# A nanobody against the loops of a Methylococcaceae redoxin

A protein surface made largely of loops poses a mixed chemical problem: exposed backbone needs hydrogen-bond partners, nonpolar side chains need cover, and the charges between them resist burial. Such was the site on this redoxin from Methylococcaceae, and the binder was a nanobody. All structures and binding effects here were computed, and none should be taken as an experimental finding.

Target: MCKYFFICLLLLAANPSANAAEAGQTPPPCAAVDNKDTTVNFDAYKGKVLLIDFWATWCPPCKKSMPFLNNLRNQRVKEGFEILAINVDENSEDAKNFLKENPVDYTMAYDPNGDCPQKFAVKAMPSSYLVDKTGKIRLVHLGFRDEDESKIQEQVSHLLTE

Starting nanobody: QVQLQESGGGLVQAGGSLRVSCAASGRTSGIRATAWFRQAPGKEREFLAAMAGKTWTFYGDSVRGRFTISRDYAKNSVDLQLDGLRPEDTAVYYCAAQRNIDLVDDPENYDYWGQGTQVTVSS

Here is the predicted structure of the unmutated complex.
Amino acid sequence: MCKYFFICLLLLAANPSANAAEAGQTPPPCAAVDNKDTTVNFDAYKGKVLLIDFWATWCPPCKKSMPFLNNLRNQRVKEGFEILAINVDENSEDAKNFLKENPVDYTMAYDPNGDCPQKFAVKAMPSSYLVDKTGKIRLVHLGFRDEDESKIQEQVSHLLTE
Amino acid sequence: QVQLQESGGGLVQAGGSLRVSCAASGRTSGIRATAWFRQAPGKEREFLAAMAGKTWTFYGDSVRGRFTISRDYAKNSVDLQLDGLRPEDTAVYYCAAQRNIDLVDDPENYDYWGQGTQVTVSS
């Protein structure tokens, strides 16, 4: 009986930009490349729960989140959880040097020209996008605080059991 | 230690164009985002556009398609081209900068502000 007006009002209040990545949408294709010079392909993660994480070496909360993200990925990878981190340093060697001292086990891609943050409309660093097994963005996290760890863990668990 | 100076404001008829410039001086090497806001009398400060990182740009909904933000590396300035101006665009236009990329559309995240330049659009 009341389903029409609440659903319609929420959809109308969400006024996404043409290239914004929002909950309910698929991740826009973009030109980040991994260490093998392969352009990232978000469709290749269908069937898995994917966390897309934007970071830079000049971003302290980005770096603070990396041990948590690495542990979460390692705990859940056999259940079908993956992380794809997109580095946005203008000089990718800064990121590669940082990773030599601070290695992670998840996939790293590099986007020094900023194509991916432009297409995702990333307006805060860090930003994370949680993608379900069908390839749909379910949640967008802006920033990283200590209380976000339990929220991210719960959201990943939920999407893994769908 | 960062100073921002706006220029290029003035009086223009509706439908006209202006270019406002934000020149930065001082210790600018750590600036990660530069944005334009405006404030009309009796209204809250409104986000117009931002340039973050190397090349990525953002626009407020009210100005999308009419205003264009760009960077001039030689002048160390961030410019806003104002096209299709309307009387409701009349405001003081402010440049702001932050050393992070942290909610580029939120004025509270900007540490450095210019004094503003008046744009007046007559009907």
């Amino acid at each position: 009986m009341c389903k029409y007006f609440f659903i319609c009002l929420l959809l109308l209040a969400a006024n996404p930009s043409a290239n914004a990545a929002e909950a309910g949408q698929t991740p826009p294709p973009c030109a980040a490349v991994d260490n093998k010079d392969t352009t990232v392909n978000f469709d290749a993660y269908k069937g898995k729960v994917l966390l897309i994480d934007f970071w830079a070496t000049w971003c302290p909360p980005c770096k603070k989140s990396m041990p948590f993200l690495n542990n979460l990925r390692n705990q859940r990878v056999k259940e079908g959880f993956e992380i794809l981190a997109i580095n946005v340093d203008e000089n990718s060697e800064d990121a590669k040097n940082f990773l030599k001292e601070n290695p992670v086990d998840y996939t790293m891609a590099y986007d020094p020209n900023g194509d991916c943050p432009q297409k995702f409309a990333v307006k805060a660093m860090p930003s994370s996008y949680l993608v379900d097994k069908t390839g749909k963005i379910r949640l967008v996290h802006l920033g990283f605080r200590d209380e976000d760890e339990s929220k991210i863990q719960e959201q990943v668990s939920h999407l893994l059991t769908e | 230690q960062v100073q921002l100076q706006e220029s290029g404001g003035g009086l223009v008829q509706a439908g006209g164009s202006l270019r406002v410039s934000c020149a930065a001086s001082g210790r600018t090497s750590g600036i990660r985002a530069t944005a334009w806001f405006r404030q009309a009398p009796g209204k809250e400060r409104e986000f117009l556009a931002a340039m973050a990182g190397k090349t990525w740009t953002f626009y407020g909904d009210s100005v999308r398609g009419r205003f264009t933000i760009s960077r001039d590396y030689a002048k160390n300035s961030v410019d806003l081209q104002l096209d299709g101006l309307r009387p409701e665009d009349t405001a003081v236009y402010y440049c702001a900068a932050q050393r992070n990329i942290d909610l580029v559309d939120d004025p509270e995240n900007y540490d450095y502000w210019g004094q503003g330049t008046q744009v007046t659009v007559s009907s």

Numbering runs sequentially along each chain and follows no antibody convention. At the start, the binder's CDR1 touched target W58, CDR2 reached from target E90 and N113 across to V122, and CDR3 lay along target K123 to M125. Each step was made on the best design so far.

## CDR3 and its neighbors along the target backbone

The first step combined R32L, I101Y and D105A. Binder R32 and I101 had both rested against target W58, with I101 also touching A124 and pairing its backbone with M125. Binder D105 had formed a salt bridge with target K123. With these swaps in place, the binder was predicted to fall far short of the starting design. No reliable pose emerged. Losing the charge pair or crowding W58 with tyrosine could each have been responsible.

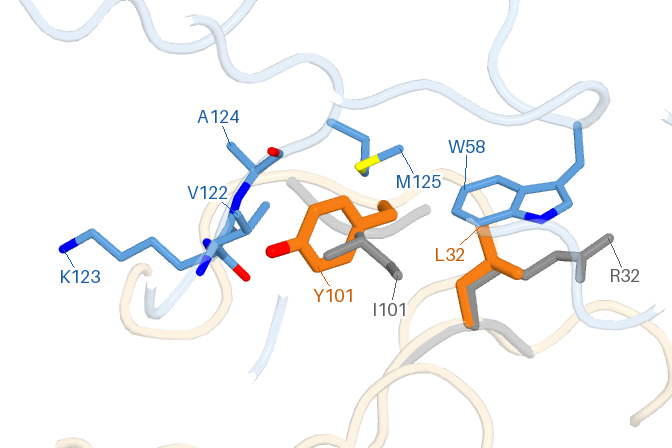
I101Y and R32L, laid onto the earlier pose near target W58 and V122 to M125, with old side chains gray, new ones orange and target residues blue. Here and below, any dashes link polar atoms that lie close in one sampled model; the text counts only contacts that most of the models share.

Next came T55Q, F58Y and I101D. Binder T55 had hydrogen-bonded to the backbone of target N113, binder F58 had covered target A121 to K123, and I101 had sat among W58, A124 and M125. The variant was expected to bind much less tightly, and it could not be placed with confidence. An aspartate among nonpolar neighbors would be costly to strip of water, though the other swaps may have contributed.

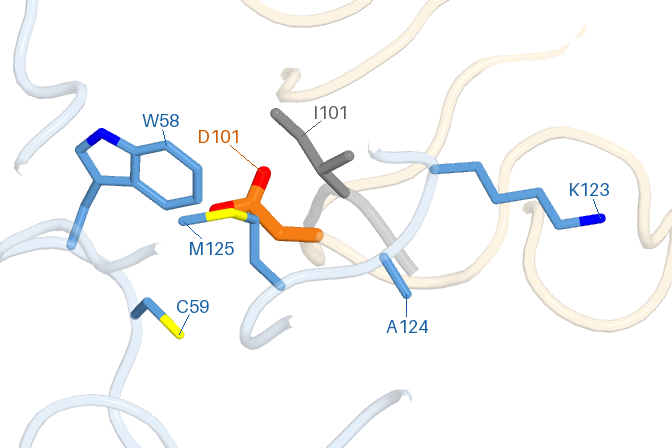
I101D, laid onto the earlier pose beside target W58, A124 and M125.

The following step introduced T57I, L103F and V104F. The backbone of binder T57 had bonded to target Q118. Binder L103 and V104 had both paired with the backbone of target K123, their side chains touching A124 and K123 respectively. The predicted effect was a far looser hold, with the binding geometry left uncertain. Backbone bonds need close approach, which adjacent phenyl rings may have obstructed.

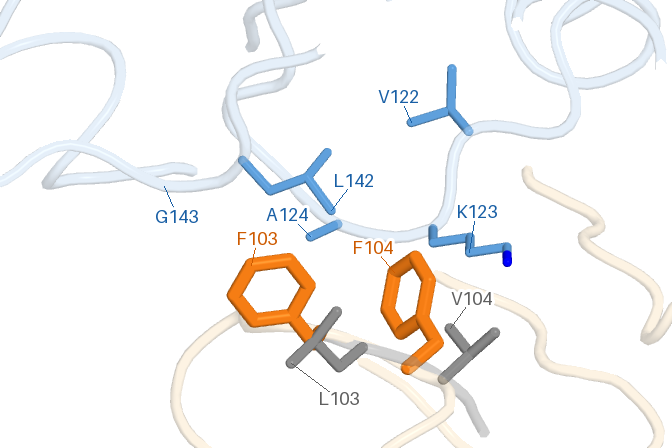
L103F and V104F near target V122 to A124, L142 and G143.

D102W was then tried alone. Binder D102 had only grazed target K123 and A124. Upon this swap, the complex was predicted to form more readily, and W102 was carried forward. The indole lay against target A124, L142 and G143. It probably helped by replacing a poorly engaged charge with a broad ring that covered a nonpolar patch, where glycine's lack of a side chain left room.

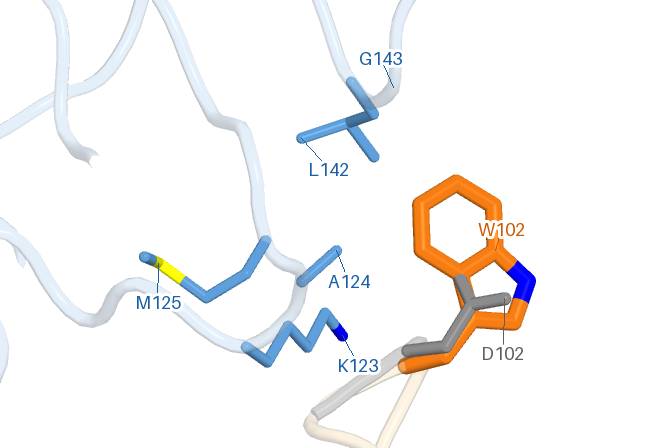
D102W beside target A124, L142 and G143, with K123 and M125 also drawn.

T55V and W102P followed, changing the binder threonine that bonded to target N113 and the tryptophan that covered A124, L142 and G143. With both in place, the binder was computed to underperform the best design so far by a wide margin, and its position was unresolved. Valine lacks threonine's hydroxyl, but a later design managed without that group, so I would sooner suspect the lost indole and proline's constraint on the loop.

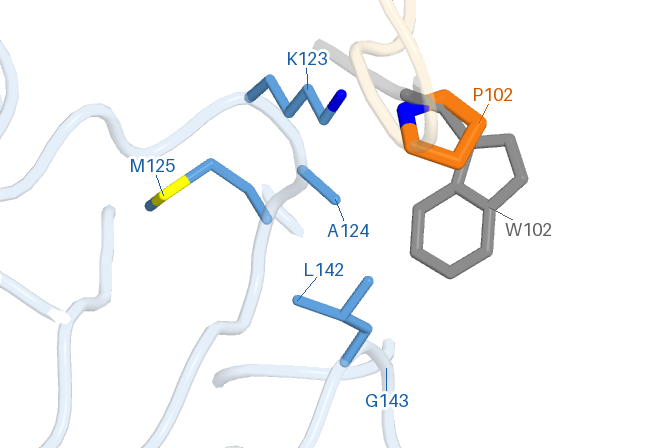
W102P, laid onto the earlier pose near target A124, L142 and G143.

Another step brought together R32S, K54L and I101P. Binder R32 and I101 had flanked target W58, I101 had paired with the M125 backbone, and binder K54 had leaned on and hydrogen-bonded to target E90. Binding was expected to be much weaker, and no trustworthy complex was obtained. Proline has no amide hydrogen and restricts the backbone, so it may have upset the pairing, while serine would offer W58 little cover.

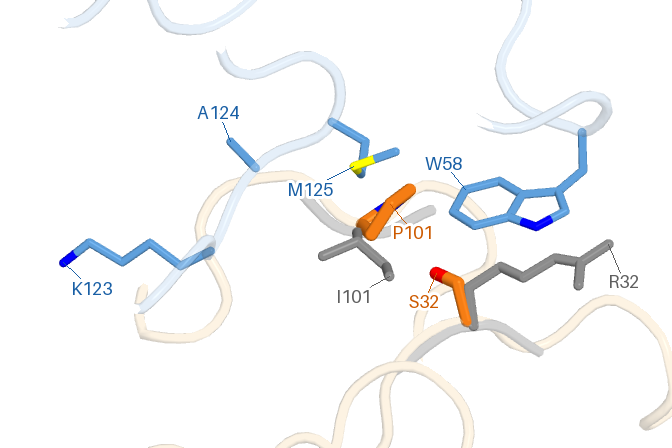
I101P and R32S, laid onto the earlier pose around target W58 and K123 to M125.

L103F, V104I and D105E all concerned target K123, which binder L103 and V104 had held through the backbone and D105 through its salt bridge. The modelled hold on the target became far looser, with no dependable pose. Each swap kept the residue's general character but added bulk or length, suggesting that this stretch had little room to spare.

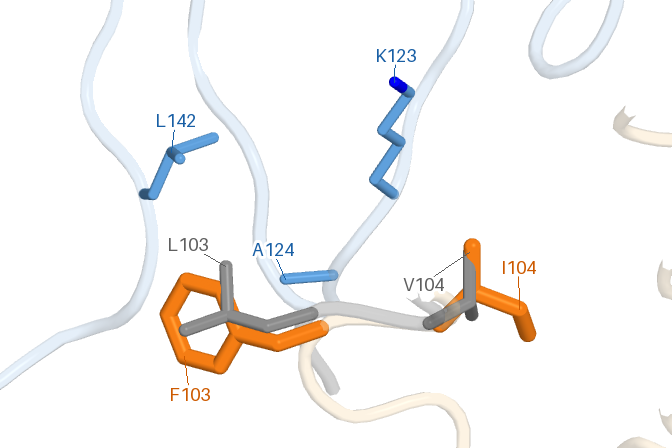
L103F and V104I beside target K123, A124 and L142.

## CDR2 and the flanks of the site

F58W and L103I were tested together. Binder F58 had lain across target A121 to K123, and L103 had paired with the K123 backbone. The complex was predicted to form far less readily, and its arrangement remained in doubt. The larger ring may not have fitted, or isoleucine's branch close to the backbone may have disturbed CDR3.

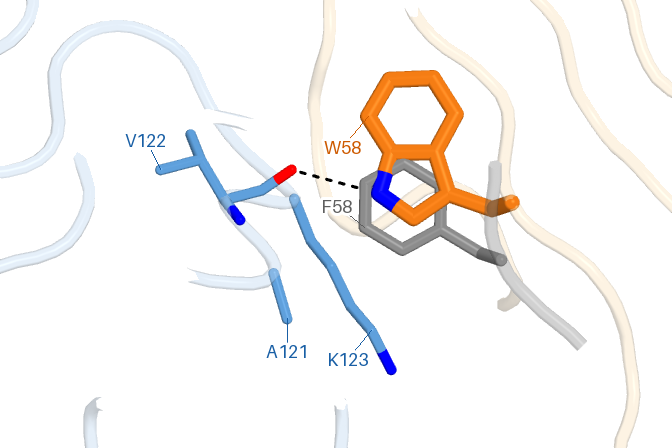
Binder F58W near target A121, V122 and K123.

K54R and F58V came next. Binder K54 had touched target E90 and bonded to it through the backbone, while F58 still covered A121 to K123. With this pair in place, the binder was predicted to outperform the best design so far by a large margin, and both swaps were kept. R54 retained the E90 contacts and hydrogen-bonded to target N113, as lysine had in the starting design. Binder V58 only brushed target V122, but binder W56 gained a hydrogen bond to that residue's backbone. Removing the phenyl ring may have let CDR2 settle more favorably, although arginine's share could not be separated out.

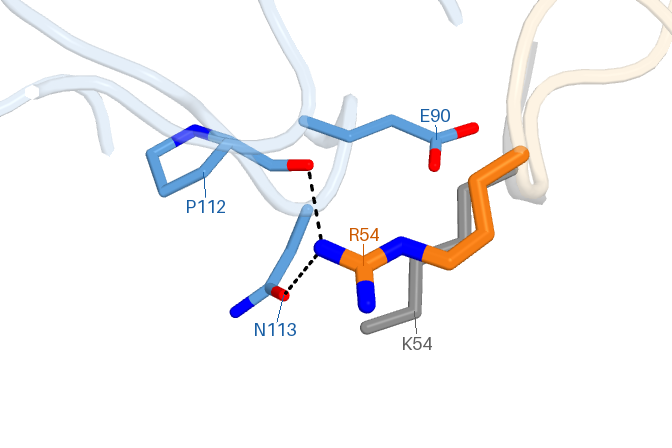
K54R beside target E90, P112 and N113.

V58T and V104S then put hydroxyl groups in place of two binder valines. V58 had scarcely reached target V122, whereas V104 had lain against K123 and paired with its backbone. The variant was expected to bind much less tightly, and the prediction settled on no convincing pose. Serine may have given up useful nonpolar contact with the stem of the lysine side chain.

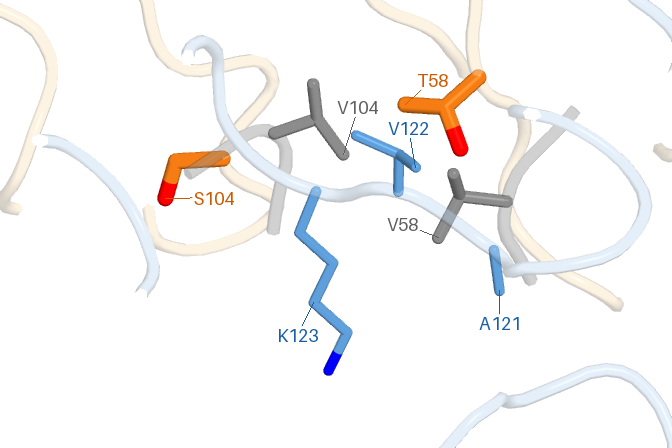
V104S and V58T near target A121, V122 and K123.

## Around target W58 and E90

R32M was a single swap of the binder arginine that had rested against target W58. Its predicted effect was a much looser hold. Methionine still touched W58, but the pose shifted. Binder A52 and W56 now met target W58, and T55 met E90, while hydrogen bonds were lost from binder R54 to target E90, T55 to N113, and W56 to V122. Nonpolar contact alone was apparently insufficient here. Arginine's flat, charged end can pair favorably with an indole and may have helped orient the whole binder.

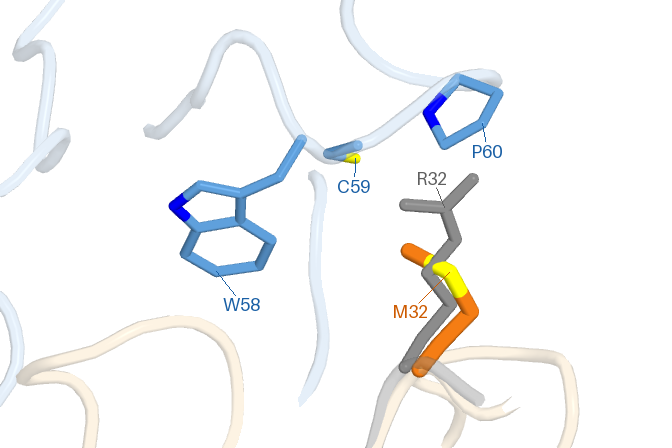
R32M near target W58, C59 and P60, with the old binder laid onto the new pose.

The next step made R54F, T55A and I101V. Binder R54 had hydrogen-bonded to target E90 and N113, T55 to the N113 backbone, and I101 had touched W58 while pairing with M125. Upon these swaps, the complex was predicted to form more readily, and all three were carried forward. F54 lay against E90 without the old hydrogen bonds, and A55 made only glancing contact with N113 and Q118. V101 kept the W58 and M125 contacts and also touched A124, as isoleucine had at the start. The contacts did not fully explain the gain, though the slightly smaller valine may have seated CDR3 better.

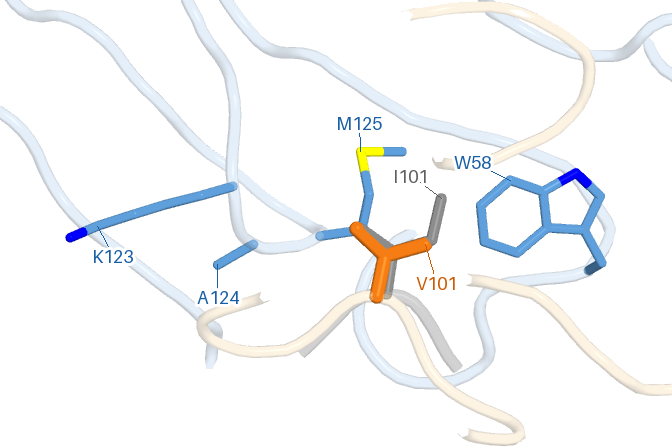
I101V among target W58, K123, A124 and M125.

F54Y, V101L and V104T followed. Binder F54 had rested on target E90, V101 had sat among W58, A124 and M125, and V104 had lain along K123. With them in place, the binder was computed to trail the best design so far by a long way, and no pose was credible. Leucine moves the branch point away from the backbone and threonine adds polarity, so either might have spoiled the fit of CDR3.

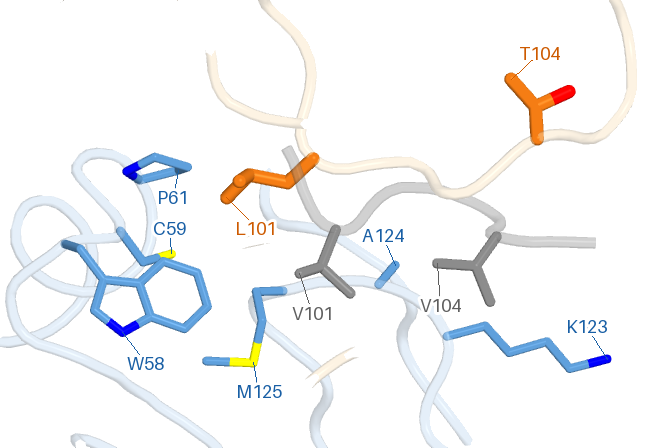
V101L and V104T near target W58, P61 and K123 to M125.

F54I and L103I replaced the binder's ring against target E90 and its leucine paired with the K123 backbone. Binding was expected to be far weaker. I54 touched target N113 instead of E90, and I103 lost the backbone bond, merely skimming K123 and A124. Binder W56 exchanged target V88 and Q118 for V122, and V101 lost A124. Binder W102 gained contact with target P61 and a backbone bond to M125. This looked like a slip in CDR3's alignment, for which the new contacts did not compensate.

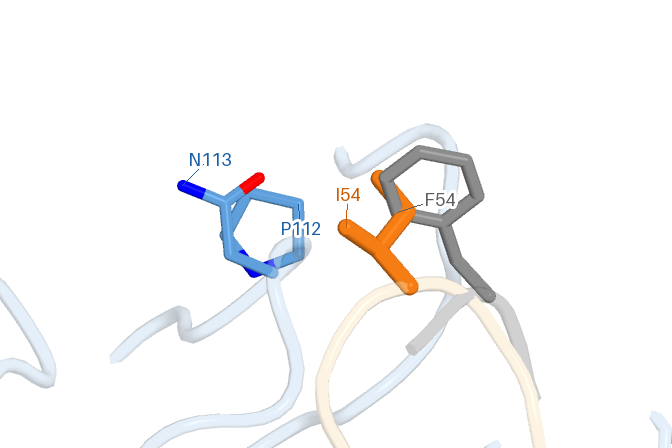
F54I near target P112 and N113, with the old binder laid onto the new pose.

F54D and V101A altered the binder phenylalanine against target E90 and the valine among W58, A124 and M125. The predicted hold was far looser, and the binder had no well-defined placement. Aspartate would probably be repelled by E90, and alanine would leave the nonpolar recess underfilled, but either could have dominated.

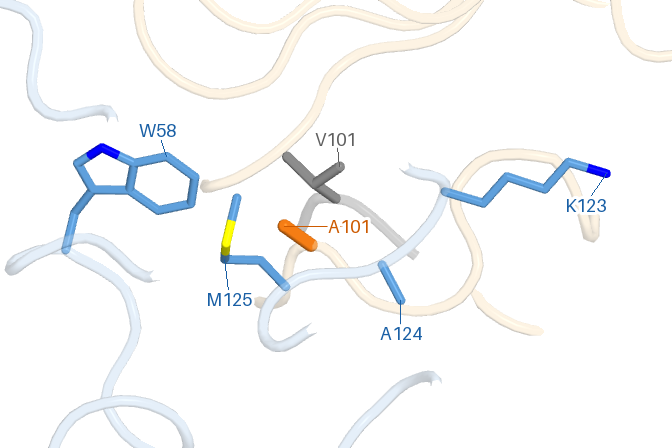
V101A beside target W58, K123, A124 and M125.

## What this target wants from a binder

The best design overall carried R54, introduced earlier, onward to phenylalanine, so that it differed from the start by K54F, T55A, F58V, I101V and D102W. It was predicted to bind far better than the starting nanobody, with a confidently modelled interface.

Best design: QVQLQESGGGLVQAGGSLRVSCAASGRTSGIRATAWFRQAPGKEREFLAAMAGFAWTVYGDSVRGRFTISRDYAKNSVDLQLDGLRPEDTAVYYCAAQRNVWLVDDPENYDYWGQGTQVTVSS

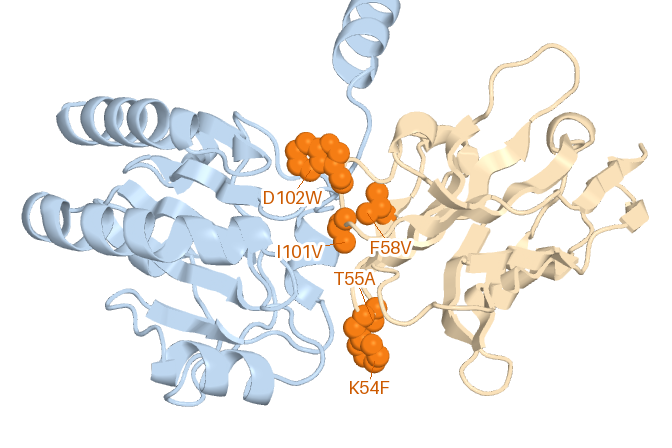
The whole final complex, with the target pale blue, the binder pale orange and side chains that differ from the start as orange spheres.

The predictions favored a CDR3 whose backbone paired with target K123 and M125. That meant a β-branched nonpolar residue, valine or isoleucine, at binder 101, and tryptophan at 102 to cover target A124, L142 and G143. Binder L103, V104 and D105 were best left alone, the aspartate meeting the charge of target K123. In CDR1, arginine was preferred at 32, against target W58.

In CDR2, binder W56 spanned target W58, V88, G114, P117, Q118 and M125 and bonded to the V122 backbone, while T57 bonded to Q118. W56 was never varied, so its importance was inferred from contacts alone. The favored combination had phenylalanine at binder 54 and small residues at 55 and 58, and the hydrogen bonds to target N113 appeared dispensable.

The predictions argued against proline in the contacting part of CDR3, extra bulk at binder 103 to 105, hydroxyl groups at 104, and acids at 54 or 101. Those warnings came from combined swaps and remain tentative. Only the gain from D102W and the loss from R32M were isolated.